Design review of a minibinder against a phage gp6-like head-tail connector protein

The target was a phage gp6-like head-tail connector protein.

Target sequence: MTYATTAELRNFLRLGRPYVDEEEAEAALLLDLAGGVIEDATGQSLELSTDTVTLDGPTRSDRERPGRNGSRRLLLPRWPVVGVESVTLLDVDGDDQVLEFGRDRDYTWSASGILTRVGADWPDGDQVVEAVVTAGYTVLPRGVKRIELRLAAAGWGNPEGLTAESLGDHSKSYAAETLGMELSDADKKTLGLYRART

Starting binder sequence: SLEDLATDLKQVIMLYNQIVFHKEDLAKAIKKGDKGRENELKDDIGDVEHVLVLQVIPFIEEVEADPEAMEFIRNN

Modelled complex:
């Protein structure tokens, strides 16, 4: 995933000229690797996207807890939630039940990633609720984009790390480490504001 | 563009409305003496407020980056 553009990286580097030859492709790769470092630190993609997730029902402990809300709440994997397009109770016999959104209907959702059942409990079991969820940022905070640009700039200064040999045999996180893409303590504190719920 | 700003403003308004609804539910929980629900709603409100704060920063940056929006602000 990539948050900044290759044009923004060129300006950040103060290159003073257009990219030539393979340079723009290399810039795009560096931004993608830097985005991976950010995603590892936050535990989620910050890019706005719509995804289908399948959730387990509440545990027996949740259902037996005093109060009425432990069995009515599920945690979505990403925030901020911008919208929930659908929620479906999955049935092994193929009798899935599509729920209606609304405080006076079947479920509600919060931007912080809580899916709440109305008037009933979520079913128990593994992988029994399917939700189609839109989450992430339309425009990232400039502090996060600046971190991506700084990491990519570190990799730009280490061109030997971009060979096909160095990248083709390794994971993204290993490639980023080899290129010197390290988060400072201040960067980690900043990215901590955007950590996934778990 | 103004369309992009309107979309982002609707998102900010949606967050505010969620906080309002949670606060209404909190008032009901307090009236019933339901301490478990009261504490849960206080945490939920805090969580949505956190999201709201983080959304406002990108919204301001988007407004500042939009020449039409900035010209309108300067002239009004």
């Amino acid at each position: 995933m990539t948050y900044a553009t290759t044009a923004e990286l060129r300006n950040f580097l103060r290159l003073g000229r257009p990219y030539v030859d393979e340079e723009e492709a290399e810039a795009a790769l560096l931004l993608d690797l830097a985005g991976g470092v950010i995603e590892d630190a936050t535990g989620q993609s910050l890019e706005l996207s719509t995804d289908t997730v399948t959730l387990d029902g509440p545990t027996r402990s949740d259902r037996e807890r005093p109060g009425r809300n432990g069995s009515r709440r599920l945690l979505l994997p990403r925030w901020p939630v911008v919208g929930v397009e659908s929620v479906t109770l999955l049935d092994v016999d193929g009798d899935d039940q599509v729920l209606e959104f609304g405080r006076d209907r079947d479920y509600t959702w919060s931007a912080s990633g809580i899916l709440t059942r109305v008037g009933a409990d979520w079913p128990d079991g593994d992988q029994v609720v399917e939700a189609v969820v839109t989450a992430g940022y339309t425009v990232l905070p400039r502090g996060v984009k600046r971190i991506e640009l700084r990491l990519a700039a570190a990799g730009w200064g280490n061109p030997e790390g971009l060979t096909a040999e160095s990248l083709g045999d390794h994971s993204k996180s290993y490639a980023a480490e080899t290129l010197g893409m390290e988060l400072s303590d201040a960067d980690k504190k900043t990215l901590g504001l955007y950590r996934a719920r778990t | 563009s103004l369309e992009d700003l309107a979309t982002d403003l609707k998102q900010v308004i949606m967050l505010y409305n969620q906080i309002v609804f949670h606060k209404e539910d909190l008032a009901k929980a307090i009236k019933k003496g339901d301490k478990g629900r009261e504490n849960e709603l206080k945490d939920d409100i805090g969580d949505v407020e956190h999201v709201l704060v983080l959304q406002v920063i990108p919204f301001i940056e988007e407004v500042e980056a939009d020449p039409e929006a900035m010209e309108f602000i300067r002239n009004n």

All structures and binding outcomes here were predicted by computation, and none was measured.

1. The first candidate carried Gln18→Val in the binder's first helix, where the glutamine had hydrogen-bonded to the backbone of target Trp109 and Ala111 and rested against Ser110. Predicted binding to the target under this mutation was severely impaired, and the starting design remained the incumbent. The candidate could not be placed reliably on the target. A valine side chain is short and cannot form hydrogen bonds, so the mutation probably removed an anchor to the target's backbone.

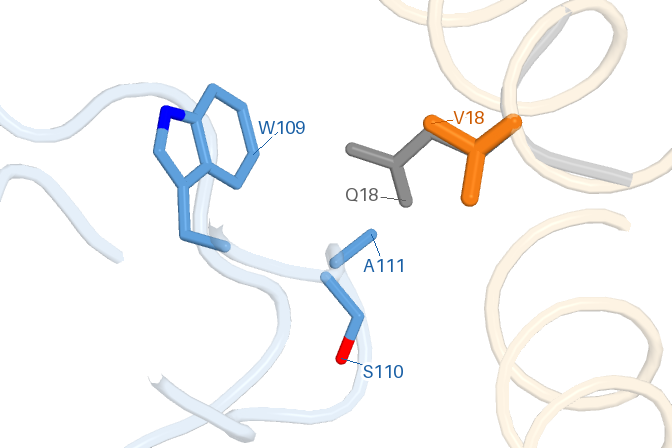
Gln18→Val is laid onto the incumbent's pose near target Trp109, Ser110 and Ala111, with the old side chain gray, the new one orange and target residues blue. Here and below, any dashes link polar atoms that lie close in one sampled model; a bond that most other predictions lack is treated as absent in the text.

2. Leu54→Ile altered a second-helix residue that had lain against target Trp79 and Tyr194. Following this mutation, the modelled complex showed impaired binding, and leucine was kept. Isoleucine still met those rings and also reached target Tyr137, while binder Glu62 picked up target Val139. These contacts did not explain the decline, although a side chain branched so near the backbone may have suited the helix less well.

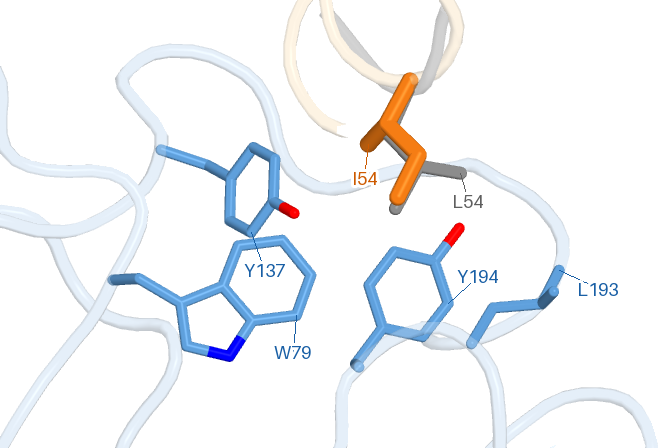
Leu54→Ile is shown among target Trp79, Tyr137, Leu193 and Tyr194.

3. This candidate combined Gln11→Lys in the first helix with Glu40→Arg in the second. Gln11 had touched target Val82, and Glu40 had lain against target Asn69 and formed a salt bridge with Arg73. With the pair introduced, predicted affinity fell sharply, and neither mutation was retained. No dependable bound arrangement emerged. Arginine at position 40 could have repelled target Arg73, but its effect could not be separated from that of the lysine.

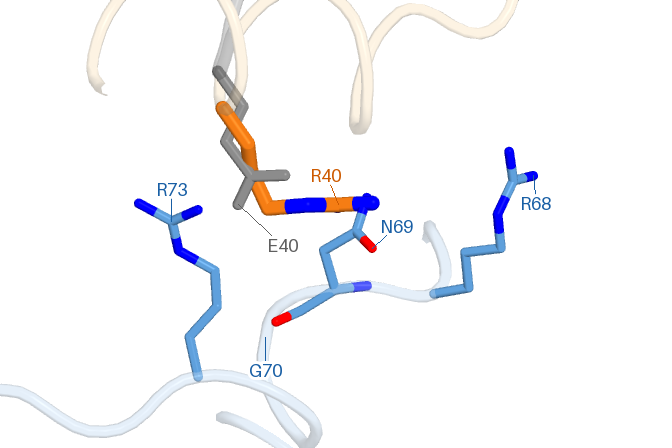
Glu40→Arg is laid onto the incumbent's pose beside target Arg68, Asn69, Gly70 and Arg73.

4. Asp47→Lys reversed the charge of a second-helix residue that had formed a salt bridge with target Arg197. Computed binding under this mutation was improved, and the candidate became the incumbent. Lys47 lay against target Trp79, Ser112 and Arg197, despite sharing the arginine's charge. Binder Asp43 and Asp44 now paired with Arg197, and binder His22 hydrogen-bonded to target Ser110, while the binder's Gln11 lost target Val82 and its Asp25 and Lys28 parted from target Arg103. Lysine's long hydrocarbon stem probably suited this partly aromatic surface, with neighboring acids taking over the charge pairing.

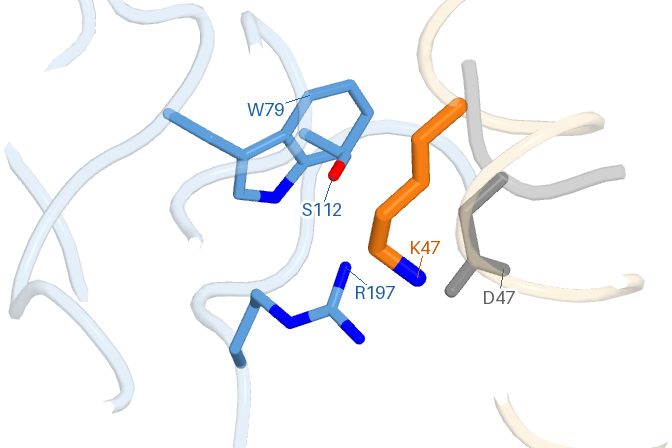
Asp47→Lys is shown with target Trp79, Ser112 and Arg197.

5. Gln18→Asn was paired with Glu61→Trp. Gln18 had bonded to the backbone of target Trp109 and Ala111, whereas Glu61, in the second helix, had no consistent partner in the incumbent. Following these mutations, the complex showed greatly impaired predicted binding, and both were dropped. Asn18 kept the backbone bonds and Trp61 leaned on target Arg142. Binder Met14 moved from target Trp109 to Val82, and binder Gln11 gained contacts, but binder His22 and Asp43 lost their links to target Ser110 and Arg197. The shorter amide may have kept its bonds only by displacing the helix, though the tryptophan could also have been responsible.

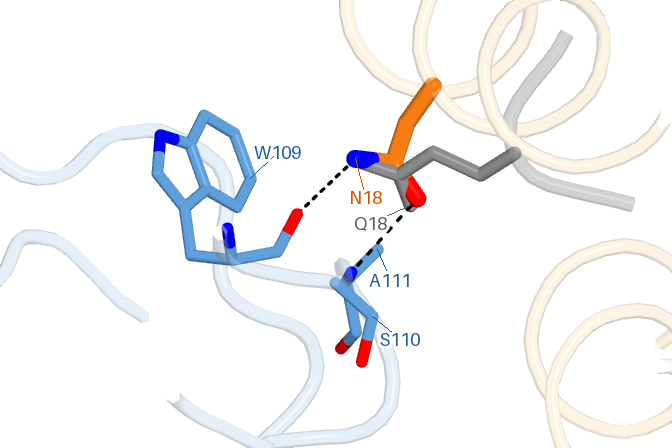
Gln18→Asn is shown beside target Trp109, Ser110 and Ala111.

6. Gln18→Ser put a small hydroxyl side chain in place of the amide that had reached the backbone of target Trp109 and Ala111. With serine introduced, the binder's expected affinity fell steeply, and the incumbent stood. The candidate had no trustworthy placement on the target. Taken with valine and asparagine, this suggested that the position needed glutamine's reach as well as its ability to form hydrogen bonds.

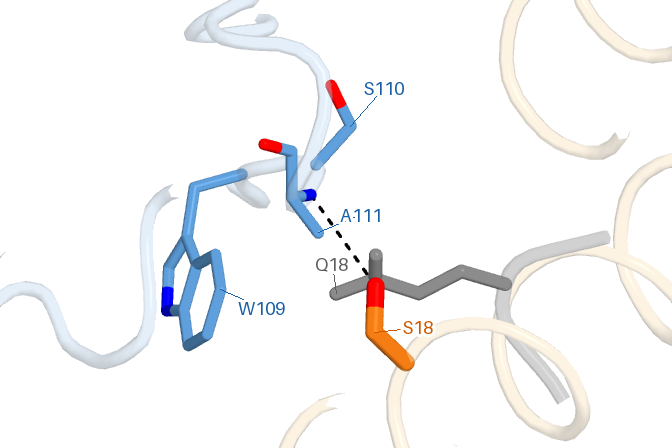
Gln18→Ser is shown with target Trp109, Ser110 and Ala111.

7. Glu40→Asp shortened an acid that, in the incumbent, had lain against target Arg68 and Arg73 and formed a salt bridge with Arg68. Predicted binding under this mutation was improved, and Asp40 was carried forward alongside Lys47. The aspartate only grazed target Gly67, Arg68, Arg73 and Arg197, while binder Asp44 gained contact with target Ser112. The contacts offered no clear explanation. A shorter acid may have fitted more easily while keeping negative charge near the arginines.

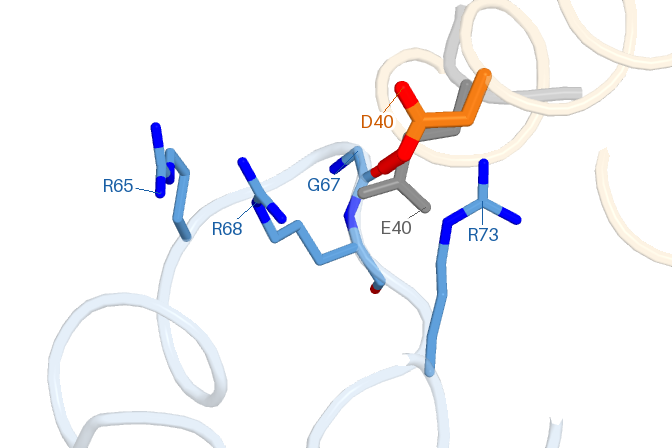
Glu40→Asp is shown among target Arg65, Gly67, Arg68 and Arg73.

8. Asp8→Met in the first helix and Pro58→Asn in the second replaced residues that had made no persistent contact in the incumbent. Following these mutations, the modelled complex showed improved binding, and both were adopted. The binder shifted on the target, with Met8 against target Val139 and Asn58 against target Pro141. Binder Asp4 also reached Val139, and binder Thr7 and Gln11 engaged target Thr138, the glutamine by a hydrogen bond. In exchange, binder Met14, His22 and Asp43 lost their respective links to target Trp109, Ser110 and Arg197. Methionine plausibly offered the valine a nonpolar partner, and removing proline may have steadied the helix, but neither mutation was tested alone.

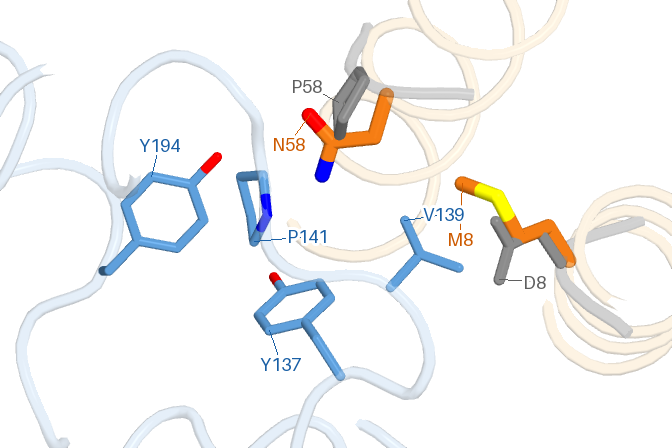
Pro58→Asn and Asp8→Met are shown near target Tyr137, Val139, Pro141 and Tyr194, with the old binder laid onto the new pose.

9. Leu15→Thr came together with Lys47→Leu. Leu15, in the first helix, had only brushed target Ala111, while Lys47 had rested on target Arg197 and sat near the similarly charged Arg73. With both introduced, computed affinity rose, and this candidate became the incumbent. Thr15 settled against Ala111, and Leu47 kept the contact with Arg197. Binder Asp4 and Met8 gained target Thr138 and binder Gln11 regained target Val82, although binder Asp40 and Asp43 lost salt bridges to target Arg73 and binder Asp44 lost a hydrogen bond to target Ser110. Leucine may have supplied lysine's packing without its repulsion, and threonine may have fitted more closely, but their shares of the gain were unknown.

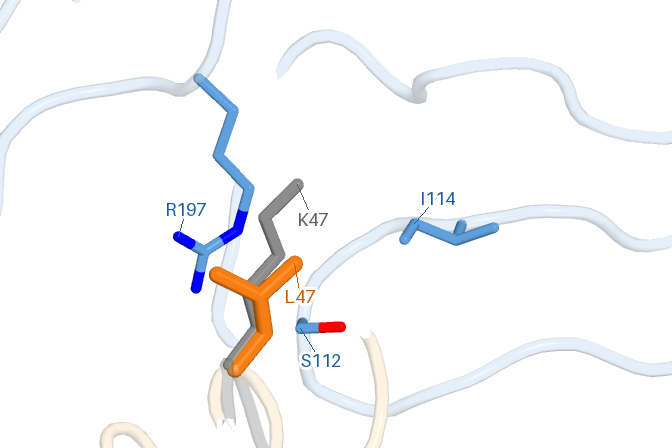
Lys47→Leu is shown with target Ser112, Ile114 and Arg197.

10. Thr7→Ser and Phe21→Trp both lay in the first helix, where Thr7 had touched target Thr138 and Phe21 had lain against target Arg103. Predicted binding under these mutations was essentially preserved, and the incumbent was kept. Ser7 scarcely reached Thr138, while Trp21 maintained the contact with Arg103. Either both mutations mattered little or their effects offset each other.

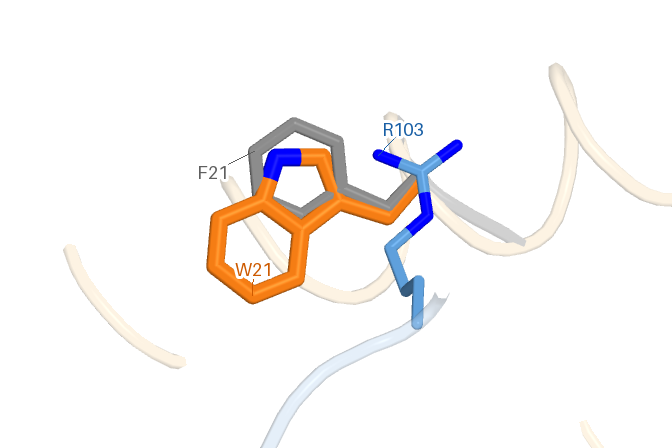
Phe21→Trp is shown beside target Arg103.

11. Glu24→Gln neutralized a first-helix residue that had formed a salt bridge with target Arg103. Following this mutation, the complex showed roughly unchanged binding in the prediction, and glutamate stayed. Gln24 made only glancing contact with the arginine. The salt bridge seemed to contribute little, as is common for charge pairs exposed to water.

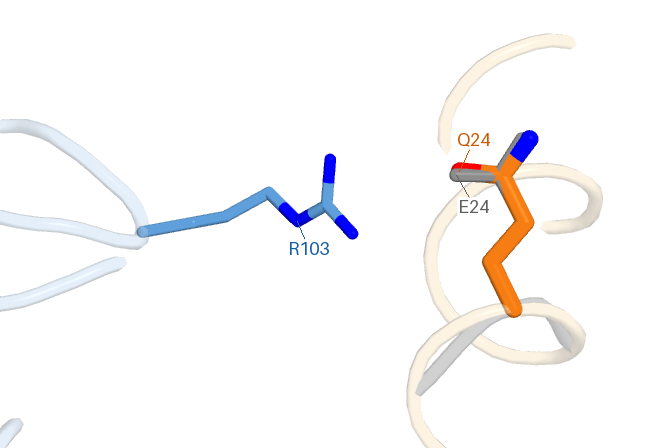
Glu24→Gln is shown beside target Arg103.

12. Phe21→Gln exchanged the ring that had lain against target Arg103 for a polar side chain. With glutamine introduced, predicted affinity held about steady, and the mutation was not taken forward. Gln21 still rested on Arg103, although binder Glu24 lost its salt bridge to that residue. The contact apparently did not require an aromatic ring.

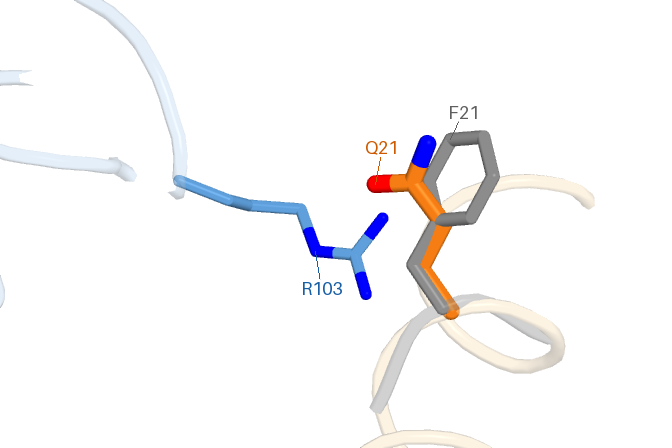
Phe21→Gln is shown with target Arg103.

13. Asp34→Gln, in the loop between the binder's first and second helices, was combined with Asn58→Tyr. Asp34 had only skimmed target Asn69, whereas Asn58 had hydrogen-bonded to the backbone of target Val139. Modelled binding under these mutations was impaired, and the incumbent remained. Gln34 found no lasting partner. Tyr58 lay against target Tyr137, Pro141 and Tyr194 and hydrogen-bonded to Tyr194, but the bond to Val139 was gone. Binder His50 and Leu54 also lost their hold on target Leu193, and binder Val51 lost target Pro80. The bulky ring may have pushed the second helix out of place, though a contribution from the loop mutation could not be excluded.

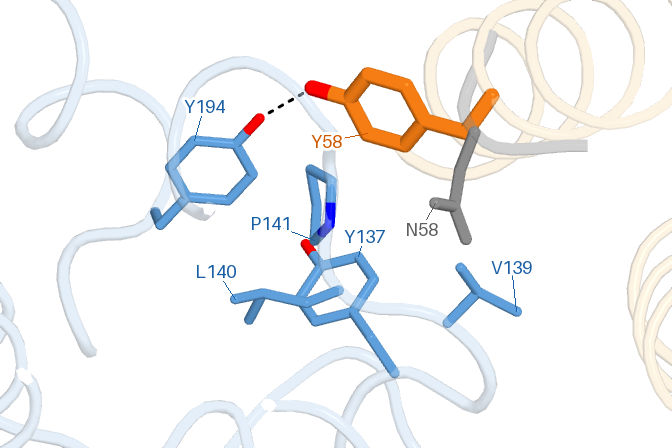
Asn58→Tyr is shown among target Tyr137, Val139, Leu140, Pro141 and Tyr194.

14. Gln11→Tyr was paired with Asp43→Glu. Gln11 had touched target Val82 and hydrogen-bonded to Thr138, and Asp43, in the binder's second helix, had formed a salt bridge with target Arg68. Following these mutations, the complex showed little change in computed binding, and neither was kept. Tyr11 retained the contact with Val82 without the hydrogen bond, and Glu43 preserved the salt bridge. Both positions appeared to accept a larger side chain, unless opposing effects had cancelled.

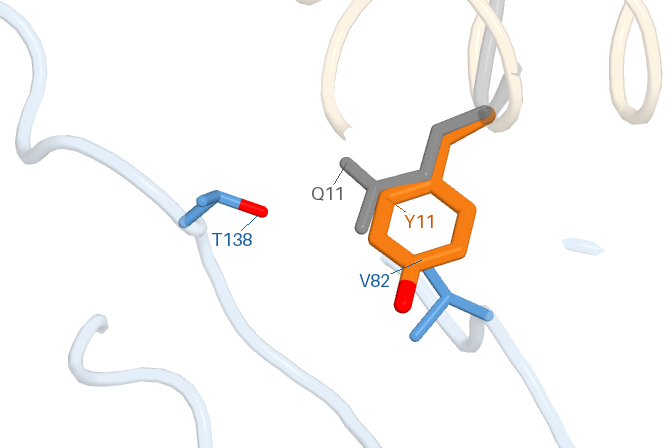
Gln11→Tyr is shown with target Val82 and Thr138.

15. Phe21→Ile placed a branched aliphatic side chain where the ring had met target Arg103. With isoleucine introduced, expected affinity stayed about level, and the incumbent was retained. Ile21 also lay against Arg103, while binder Thr7 lost contact with target Thr138. As with tryptophan and glutamine, the arginine's flexible side chain seemed able to accommodate a different neighbor.

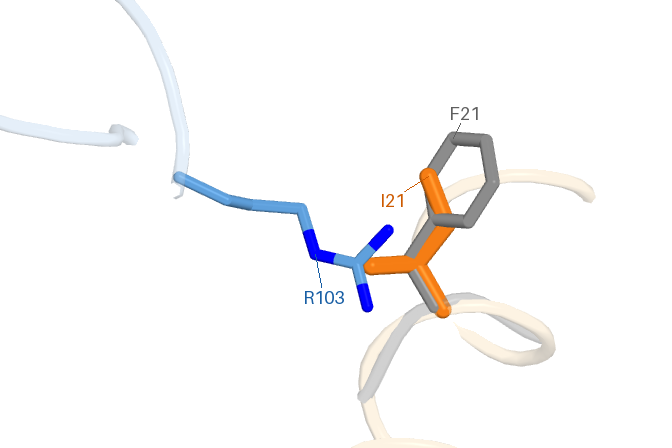
Phe21→Ile is shown beside target Arg103.

The best design overall was candidate 9, which was predicted to bind far better than the starting design and had a confidently modelled interface. It carried Asp8→Met, Leu15→Thr, Glu40→Asp, Asp47→Leu (by way of lysine) and Pro58→Asn.

Final binder sequence: SLEDLATMLKQVIMTYNQIVFHKEDLAKAIKKGDKGRENDLKDDIGLVEHVLVLQVINFIEEVEADPEAMEFIRNN

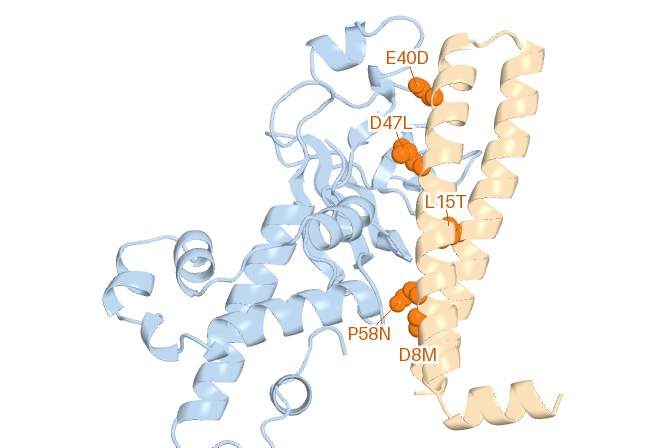
The whole final complex is shown with the target pale blue, the binder pale orange and the side chains that differ from the start as orange spheres.

On the binder's first helix, the predictions most clearly favored glutamine at position 18, a long amide that reached the backbone of target Trp109 and Ala111. They also favored nonpolar Met8 against target Thr138 and Val139, and compact Thr15 against Ala111, though each arrived with another mutation. Binder positions 21 and 24, facing target Arg103, tolerated substitution, as did positions 7 and 11 in paired changes to serine and tyrosine, respectively.

On the second helix, the predictions favored leucine over isoleucine at position 54, which joined binder His50 and Val51 around target Trp79. They preferred hydrocarbon bulk to aspartate at position 47, beside target Arg197, and a short acid at position 40, which with binder Asp43 and Asp44 faced target Arg68 and Arg73. At position 58 they favored a small amide able to bond to the backbone of target Val139. The choices to avoid were shorter side chains at position 18, isoleucine at 54 and, on the less certain evidence of paired mutations, added positive charge at 11 and 40, proline or tyrosine at 58, and tryptophan at 61.